The binder covers a strand and neighboring loops of the target, a DUF6303 family protein from Streptomyces, where acidic side chains lie alongside tryptophan, leucine and prolines. The starting design is an 85-residue minibinder that meets this surface with four strands. Every structure and every effect on binding described here is computed, not measured.

Target sequence: MNARTLTAQFSSNGGAWRLYVVVPGAPDWPAFRWESTDSVPAVAERRAVLAALGFEPLAGAEWSWTEDSQDPDDDSTPPVLIAALPVREAVPV

Starting binder: MIKIKSKLRIRISKKGYLYITLEVPFKDEEDKKKLKEIRNKIYLDLKSFFKELAKELKAKSFKAFIVPQGEYEYHLIFILRIKLN

Structure prediction before any mutation:
Amino acid sequence: MNARTLTAQFSSNGGAWRLYVVVPGAPDWPAFRWESTDSVPAVAERRAVLAALGFEPLAGAEWSWTEDSQDPDDDSTPPVLIAALPVREAVPV
Amino acid sequence: MIKIKSKLRIRISKKGYLYITLEVPFKDEEDKKKLKEIRNKIYLDLKSFFKELAKELKAKSFKAFIVPQGEYEYHLIFILRIKLN
């Protein structure tokens, strides 16, 4: 069976980090939001969240970072960081 | 041994904002405490440098981040955003 590759994104909104998996065509994407904190969630914690959402990183994949405006249609809104990671649906036990 | 790299991105958004982003990967496979000490020093120095650059370029915003990328790896990320007109 050919599992499709999806993109997980990890970004901050007002000091609260969130992680979600972009699922084209879906009205709601699997997502998790950390409570507001002064620190950026560690990679191991991000991976635990991905697993809980039913996804796993592709072999050898690492988070890559880009920047954008908080509202992508309004460049005057503050800049944010967005991390991306290629993932696939995890195989059940 | 501490390894330091840099990635500079310069782009113009579709609405005419200039983004200048410096990403500085930082890692040391052996000494996590020394890694954090050097990371903090370089972060503060680069943050101060980019604050001054932001003032000279009349940037609309400046952001600075320390991002964990692994147990022995952090990325320092600095973003300037400048309105071109």
């Amino acid at each position: 069976m050919n599992a499709r590759t999806l993109t997980a994104q990890f970004s901050s909104n007002g000091g609260a980090w969130r992680l979600y998996v972009v699922v084209p065509g879906a009205p709601d994407w699997p997502a998790f939001r950390w409570e507001s904190t002064d620190s950026v969630p560690a990679v191991a914690e991000r991976r635990a969240v991905l697993a809980a959402l039913g996804f796993e990183p592709l072999a050898g994949a690492e988070w890559s970072w880009t920047e954008d405006s908080q509202d992508p249609d309004d460049d005057s809104t503050p800049p944010v960081l967005i991390a991306a990671l290629p993932v696939r649906e995890a195989v059940p036990v | 041994m501490i390894k330091i790299k840099s990635k500079l991105r310069i782009r113009i958004s579709k609405k005419g904002y200039l983004y200048i982003t410096l990403e500085v990967p930082f890692k040391d496979e052996e000494d996590k405490k020394k890694l954090k000490e050097i990371r903090n020093k370089i972060y503060l120095d680069l943050k101060s440098f980019f604050k001054e650059l932001a003032k000279e370029l009349k940037a609309k915003s400046f952001k600075a981040f320390i991002v964990p990328q692994g147990e022995y790896e952090y990325h320092l990320i600095f973003i300037l955003r400048i309105k071109l007109n």

Each trial changes the parent sequence, meaning the best binder so far, and is judged against it.

What does S13R do in the binder's first strand? It makes binding more likely, by the model. Ser13 hydrogen-bonds to target Asp75, whereas the longer, positively charged arginine forms salt bridges with both Asp75 and target Asp68. That pairing of charges probably explains the gain, and S13R joins the parent sequence.

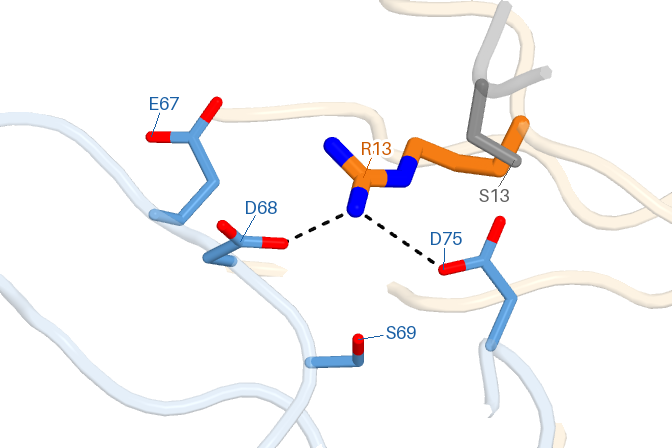
S13R near target Asp68 and Asp75, with the old side chain gray, the new one orange and target residues blue. Dashes in these pictures mark polar contacts in a single prediction; only those that persist from model to model count as bonds in the text.

How does the binder fare with R9M in the first strand and P68Y in the third? The model finds it far less likely to bind and cannot place it reliably. Methionine cannot keep Arg9's salt bridge to target Glu67, and tyrosine may be too bulky where Pro68 rests against target Val40 and Ala42. Either change could be responsible.

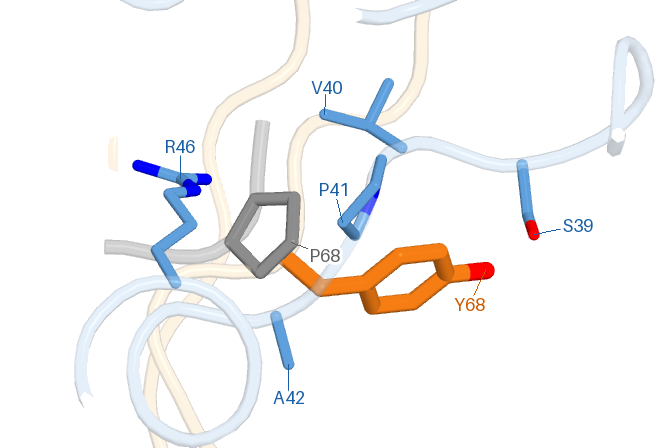
P68Y beside target Val40, Ala42 and Arg46.

What follows from R81P in the fourth strand? Binding becomes far less likely in the model, with no dependable arrangement of the complex. Arg81 hydrogen-bonds to the backbone of target Ser76 and Thr77 and leans on target Pro79. Proline cannot donate those bonds and, lacking a backbone NH, may also distort the binder's strand.

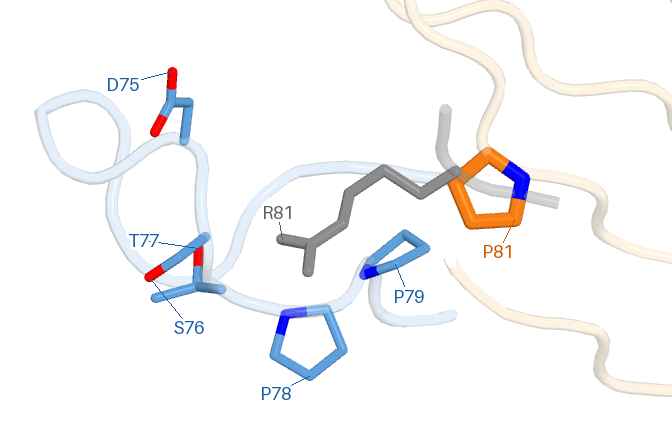
R81P beside the target loop from Asp75 to Pro79.

What if the first strand takes R11K and K14R together? By the model, this variant is far more likely to bind. Lys11 keeps Arg11's bonds to target Thr66 and Glu67 and also nestles against Glu67. Lys14 holds target Asp75 only through its own backbone, while Arg14 adds packing and a salt bridge there, plus a hydrogen bond to target Pro72's backbone. Arginine's broad charged group seems to suit this loop, although neither change is tested alone. Both carry forward.

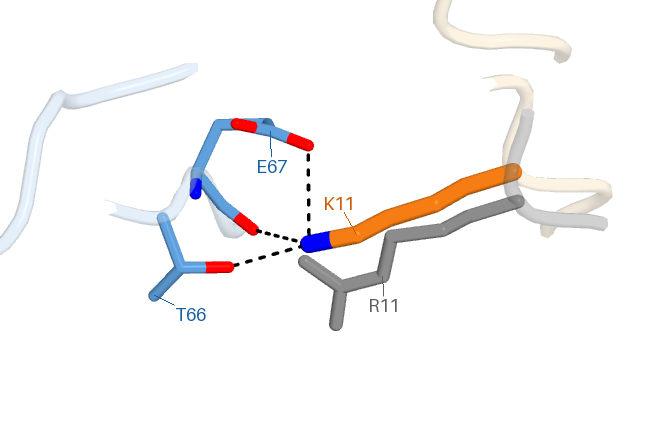
R11K beside target Thr66 and Glu67.

How do R14Y and the third-strand change S61P compare with this parent sequence? The predicted chance of binding falls sharply. Tyr14 makes no lasting contact where Arg14 grips target Pro72 and Asp75, and binder Arg13 lets go of Asp75 too. Pro61 sits closer than serine to target Pro78 and Pro79, but may strain its strand. Either that or the lost salt bridges could explain the fall.

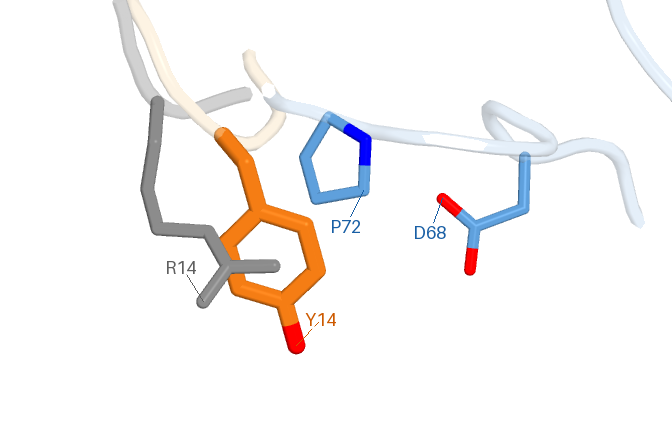
R14Y near target Asp68 and Pro72, with the old binder laid onto the new pose.

What comes of pairing R13Q with Y17F in the second strand? The binder is far less likely to bind, according to the model, and its placement is uncertain. Glutamine lacks the charge behind Arg13's salt bridges, while phenylalanine removes the hydroxyl from Tyr17, which lies against target Asp75 and Ser76. Lost charge is a plausible cause, though the two effects cannot be separated.

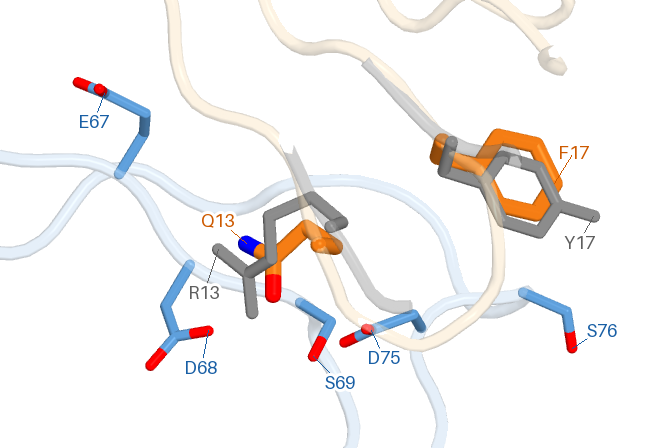
R13Q and Y17F near target Asp68, Asp75 and Ser76, with the variant laid onto the earlier design's pose.

How does the second strand respond to T21V and E23D? The model rates binding as less likely. Valine still touches target Glu67 but lacks the hydroxyl through which Thr21 hydrogen-bonds to it. The shorter Asp23 loses Glu23's glancing contact with target Trp65. Either loss may matter.

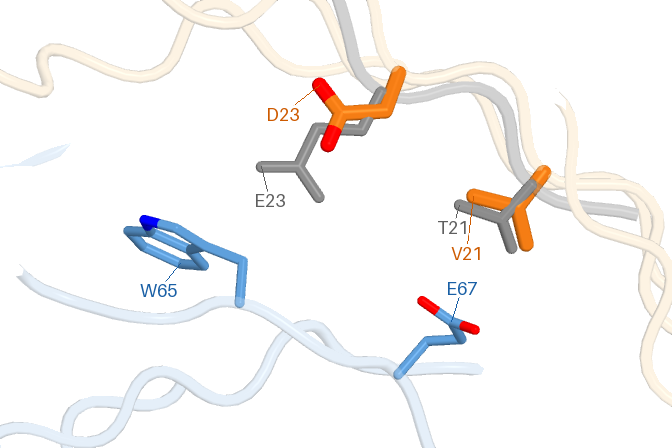
T21V and E23D beside target Trp65 and Glu67.

What happens with K11R and R13G? Together they leave the design far less likely to bind, by the model. Arg11 retains the salt bridge to target Glu67 but loses Lys11's hydrogen bond to target Thr66. Gly13 has no side chain to reach target Asp68 or Asp75, and may loosen the strand. Both changes could contribute.

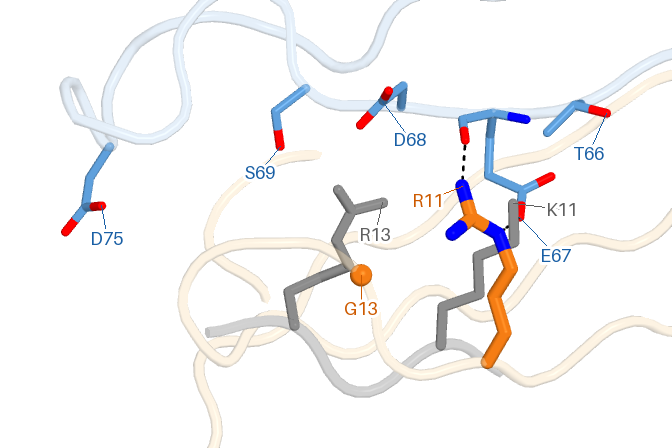
K11R and R13G near target Thr66, Glu67, Asp68 and Asp75.

Where do R13V and Y17L leave the binder? It is far less likely to bind in the model, which yields no trustworthy pose. Valine generally suits strands but cannot replace Arg13's salt bridges, and leucine lacks the ring that Tyr17 sets against target Asp75 and Ser76. Aliphatic side chains probably match this polar patch poorly.

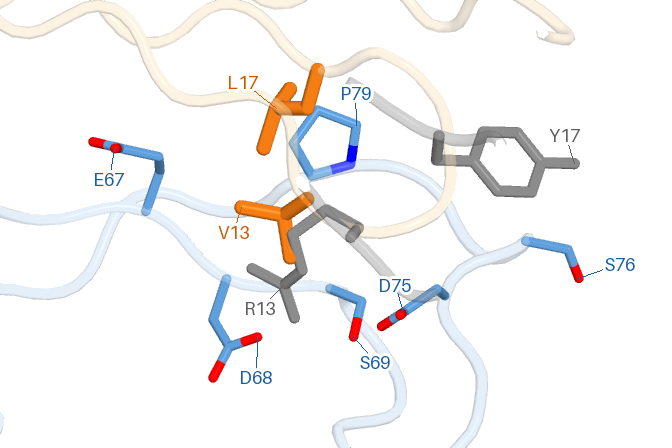
R13V and Y17L near target Asp68, Asp75 and Ser76, with the variant laid onto the earlier design's pose.

What is the effect of H75M in the fourth strand? Modelled binding is far less likely. Histidine and methionine both merely graze target Trp65, so the contacts do not explain the result.

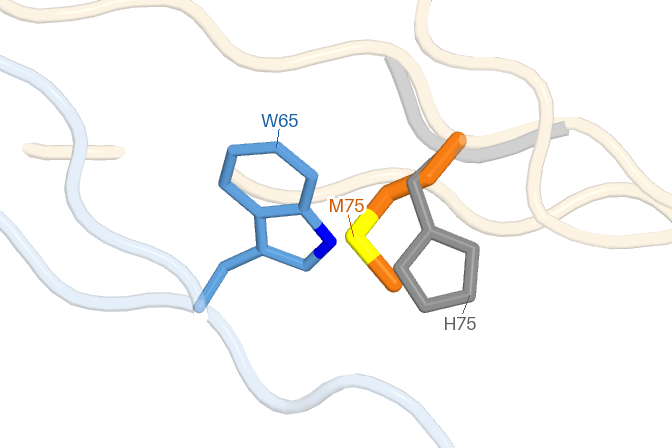
H75M beside target Trp65.

And K63Q, in the third strand? The model considers it about as likely to bind, and the parent sequence stays. Glutamine preserves Lys63's hydrogen bond to the backbone of target Pro79 and also rests on that residue, suggesting that charge is dispensable here. Meanwhile, binder Arg14 shifts its salt bridge from target Asp75 to Asp73.

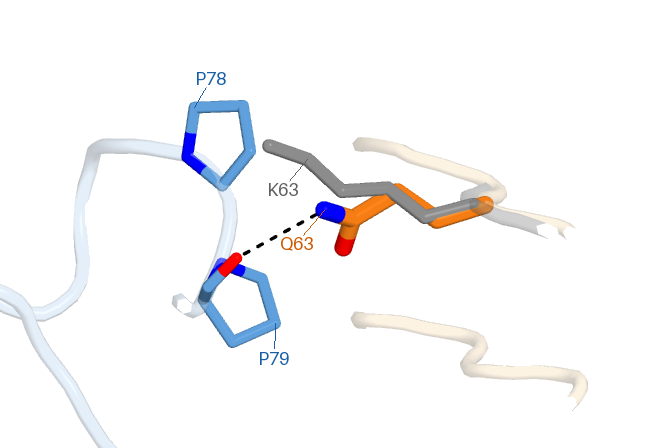
K63Q beside target Pro78 and Pro79.

What do F65Y in the third strand and R81M in the fourth bring? Binding is more likely, by the model, and both changes are kept. Tyr65 stays against target Leu81 but loses Phe65's contact with target Trp17. Met81 gives up arginine's hydrogen bond to target Ser76 and covers target Pro78 as well as Pro79. A flexible nonpolar chain plausibly suits those rings, though the credit cannot be assigned. Since Arg81 is replaceable, the R81P result may reflect proline itself.

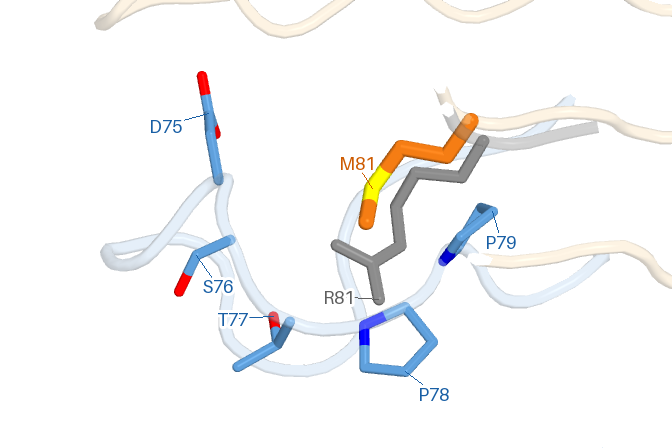
R81M beside target Ser76, Pro78 and Pro79.

How does H75M fare alongside D45K in the binder's helix? The pair is predicted to be less likely to bind. Neither Asp45 nor Lys45 steadily touches the target. Met75 loses histidine's faint contact with target Trp65, and binder Met81 slips off target Pro78. H75M could account for the decline, given its effect alone.

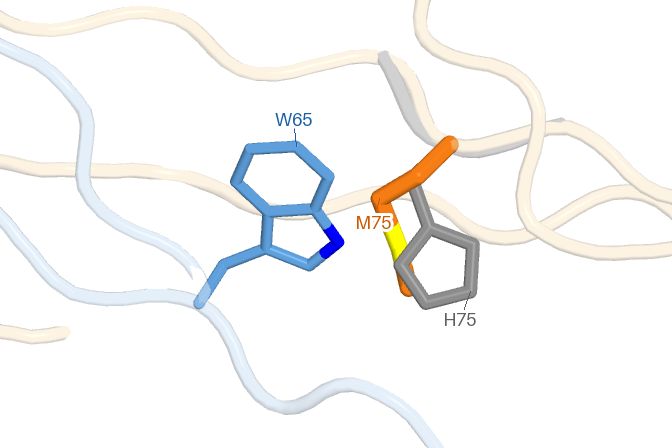
H75M near target Trp65.

What if H75M is paired with the helix change F50M? The model again makes binding less likely. Binder position 50 has no stable target contact before or after. Met75 now lies more fully against target Trp65 than histidine does, so the contacts offer no explanation, and added packing is no guarantee of improvement.

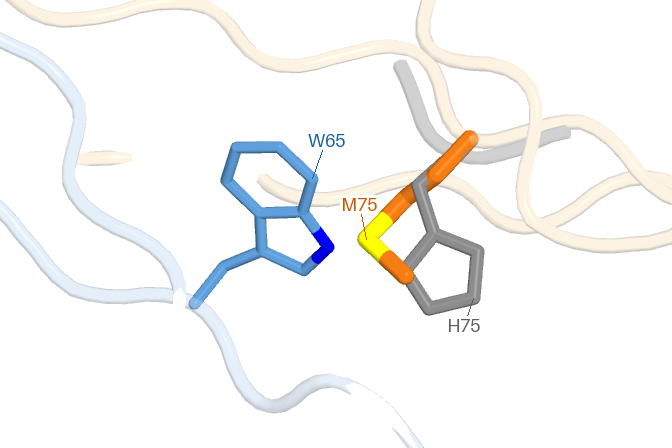
H75M shown with target Trp65.

What results from Y17A with the third-strand change Q69N? This binder is far less likely to bind, the model predicts. Asn69 keeps glutamine's hydrogen bonds to target Trp65 and the Trp63 backbone. Ala17 hardly reaches target Asp75 and loses Ser76, while binder Arg14 loses its side-chain hold on target Pro72 and Asp75. Tyr17's ring may support that network, though Q69N could also contribute.

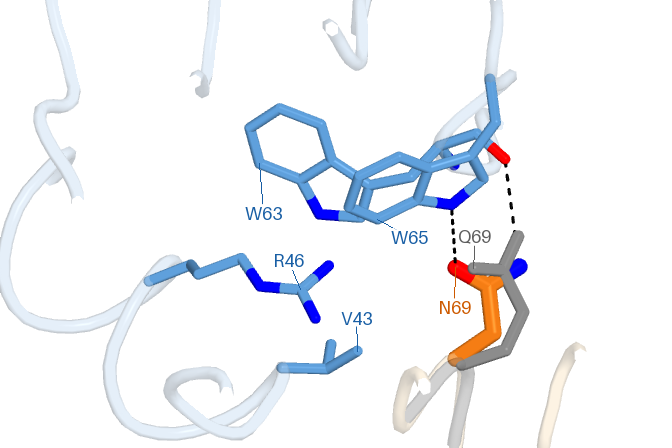
Q69N near target Val43, Arg46, Trp63 and Trp65.

How do R14K and the fourth-strand change I77L play out? By the model, binding is less likely. Leu77 covers target Trp65 and Leu81 as isoleucine does. Of Arg14's contacts, Lys14 retains only the backbone hydrogen bond to target Asp75. This suggests that arginine's shape matters beyond its charge, although I77L may share the blame.

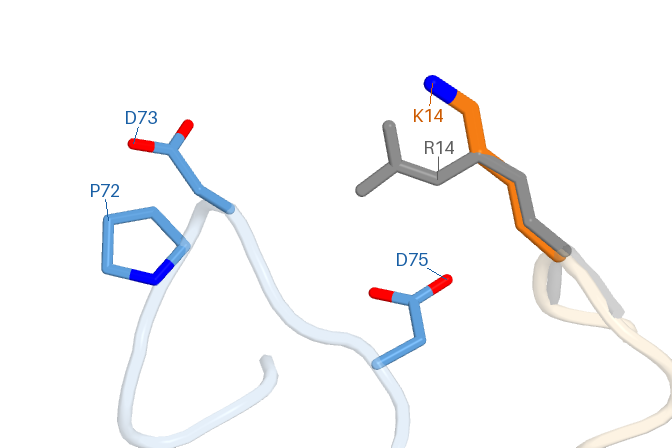
R14K beside target Pro72, Asp73 and Asp75.

The best design overall carries R11K, S13R, K14R, F65Y and R81M, and by the model it is far more likely to bind than the starting binder.

Final binder: MIKIKSKLRIKIRRKGYLYITLEVPFKDEEDKKKLKEIRNKIYLDLKSFFKELAKELKAKSFKAYIVPQGEYEYHLIFILMIKLN

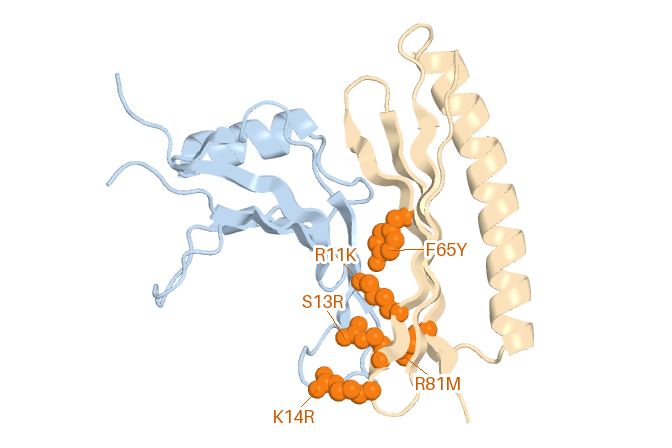
The final complex, with the target pale blue, the binder pale orange and side chains that differ from the start as orange spheres.

The predictions favor a binder whose first strand brings positive charge to the target's acids: Arg9 and Lys11 at target Glu67, Arg13 between target Asp68 and Asp75, and Arg14 at target Asp75 and Pro72. Beside them, they favor keeping the binder's Tyr17 ring and polar Thr21.

The preferred design also meets nonpolar surface in kind, with binder Met81 on target Pro78 and Pro79, binder Tyr65, Val67 and Ile77 around target Leu81 and Trp65, and binder Pro68 on target Val40 and Ala42. Binder position 63 accepts either lysine or glutamine as a hydrogen-bond donor.

In the binder, the predictions disfavor neutral residues at 13 or 14, a smaller side chain at 17, proline at 81 and methionine at 75. Many of these preferences come from paired changes, so the most direct evidence is for Arg13, for keeping His75 and against Pro81.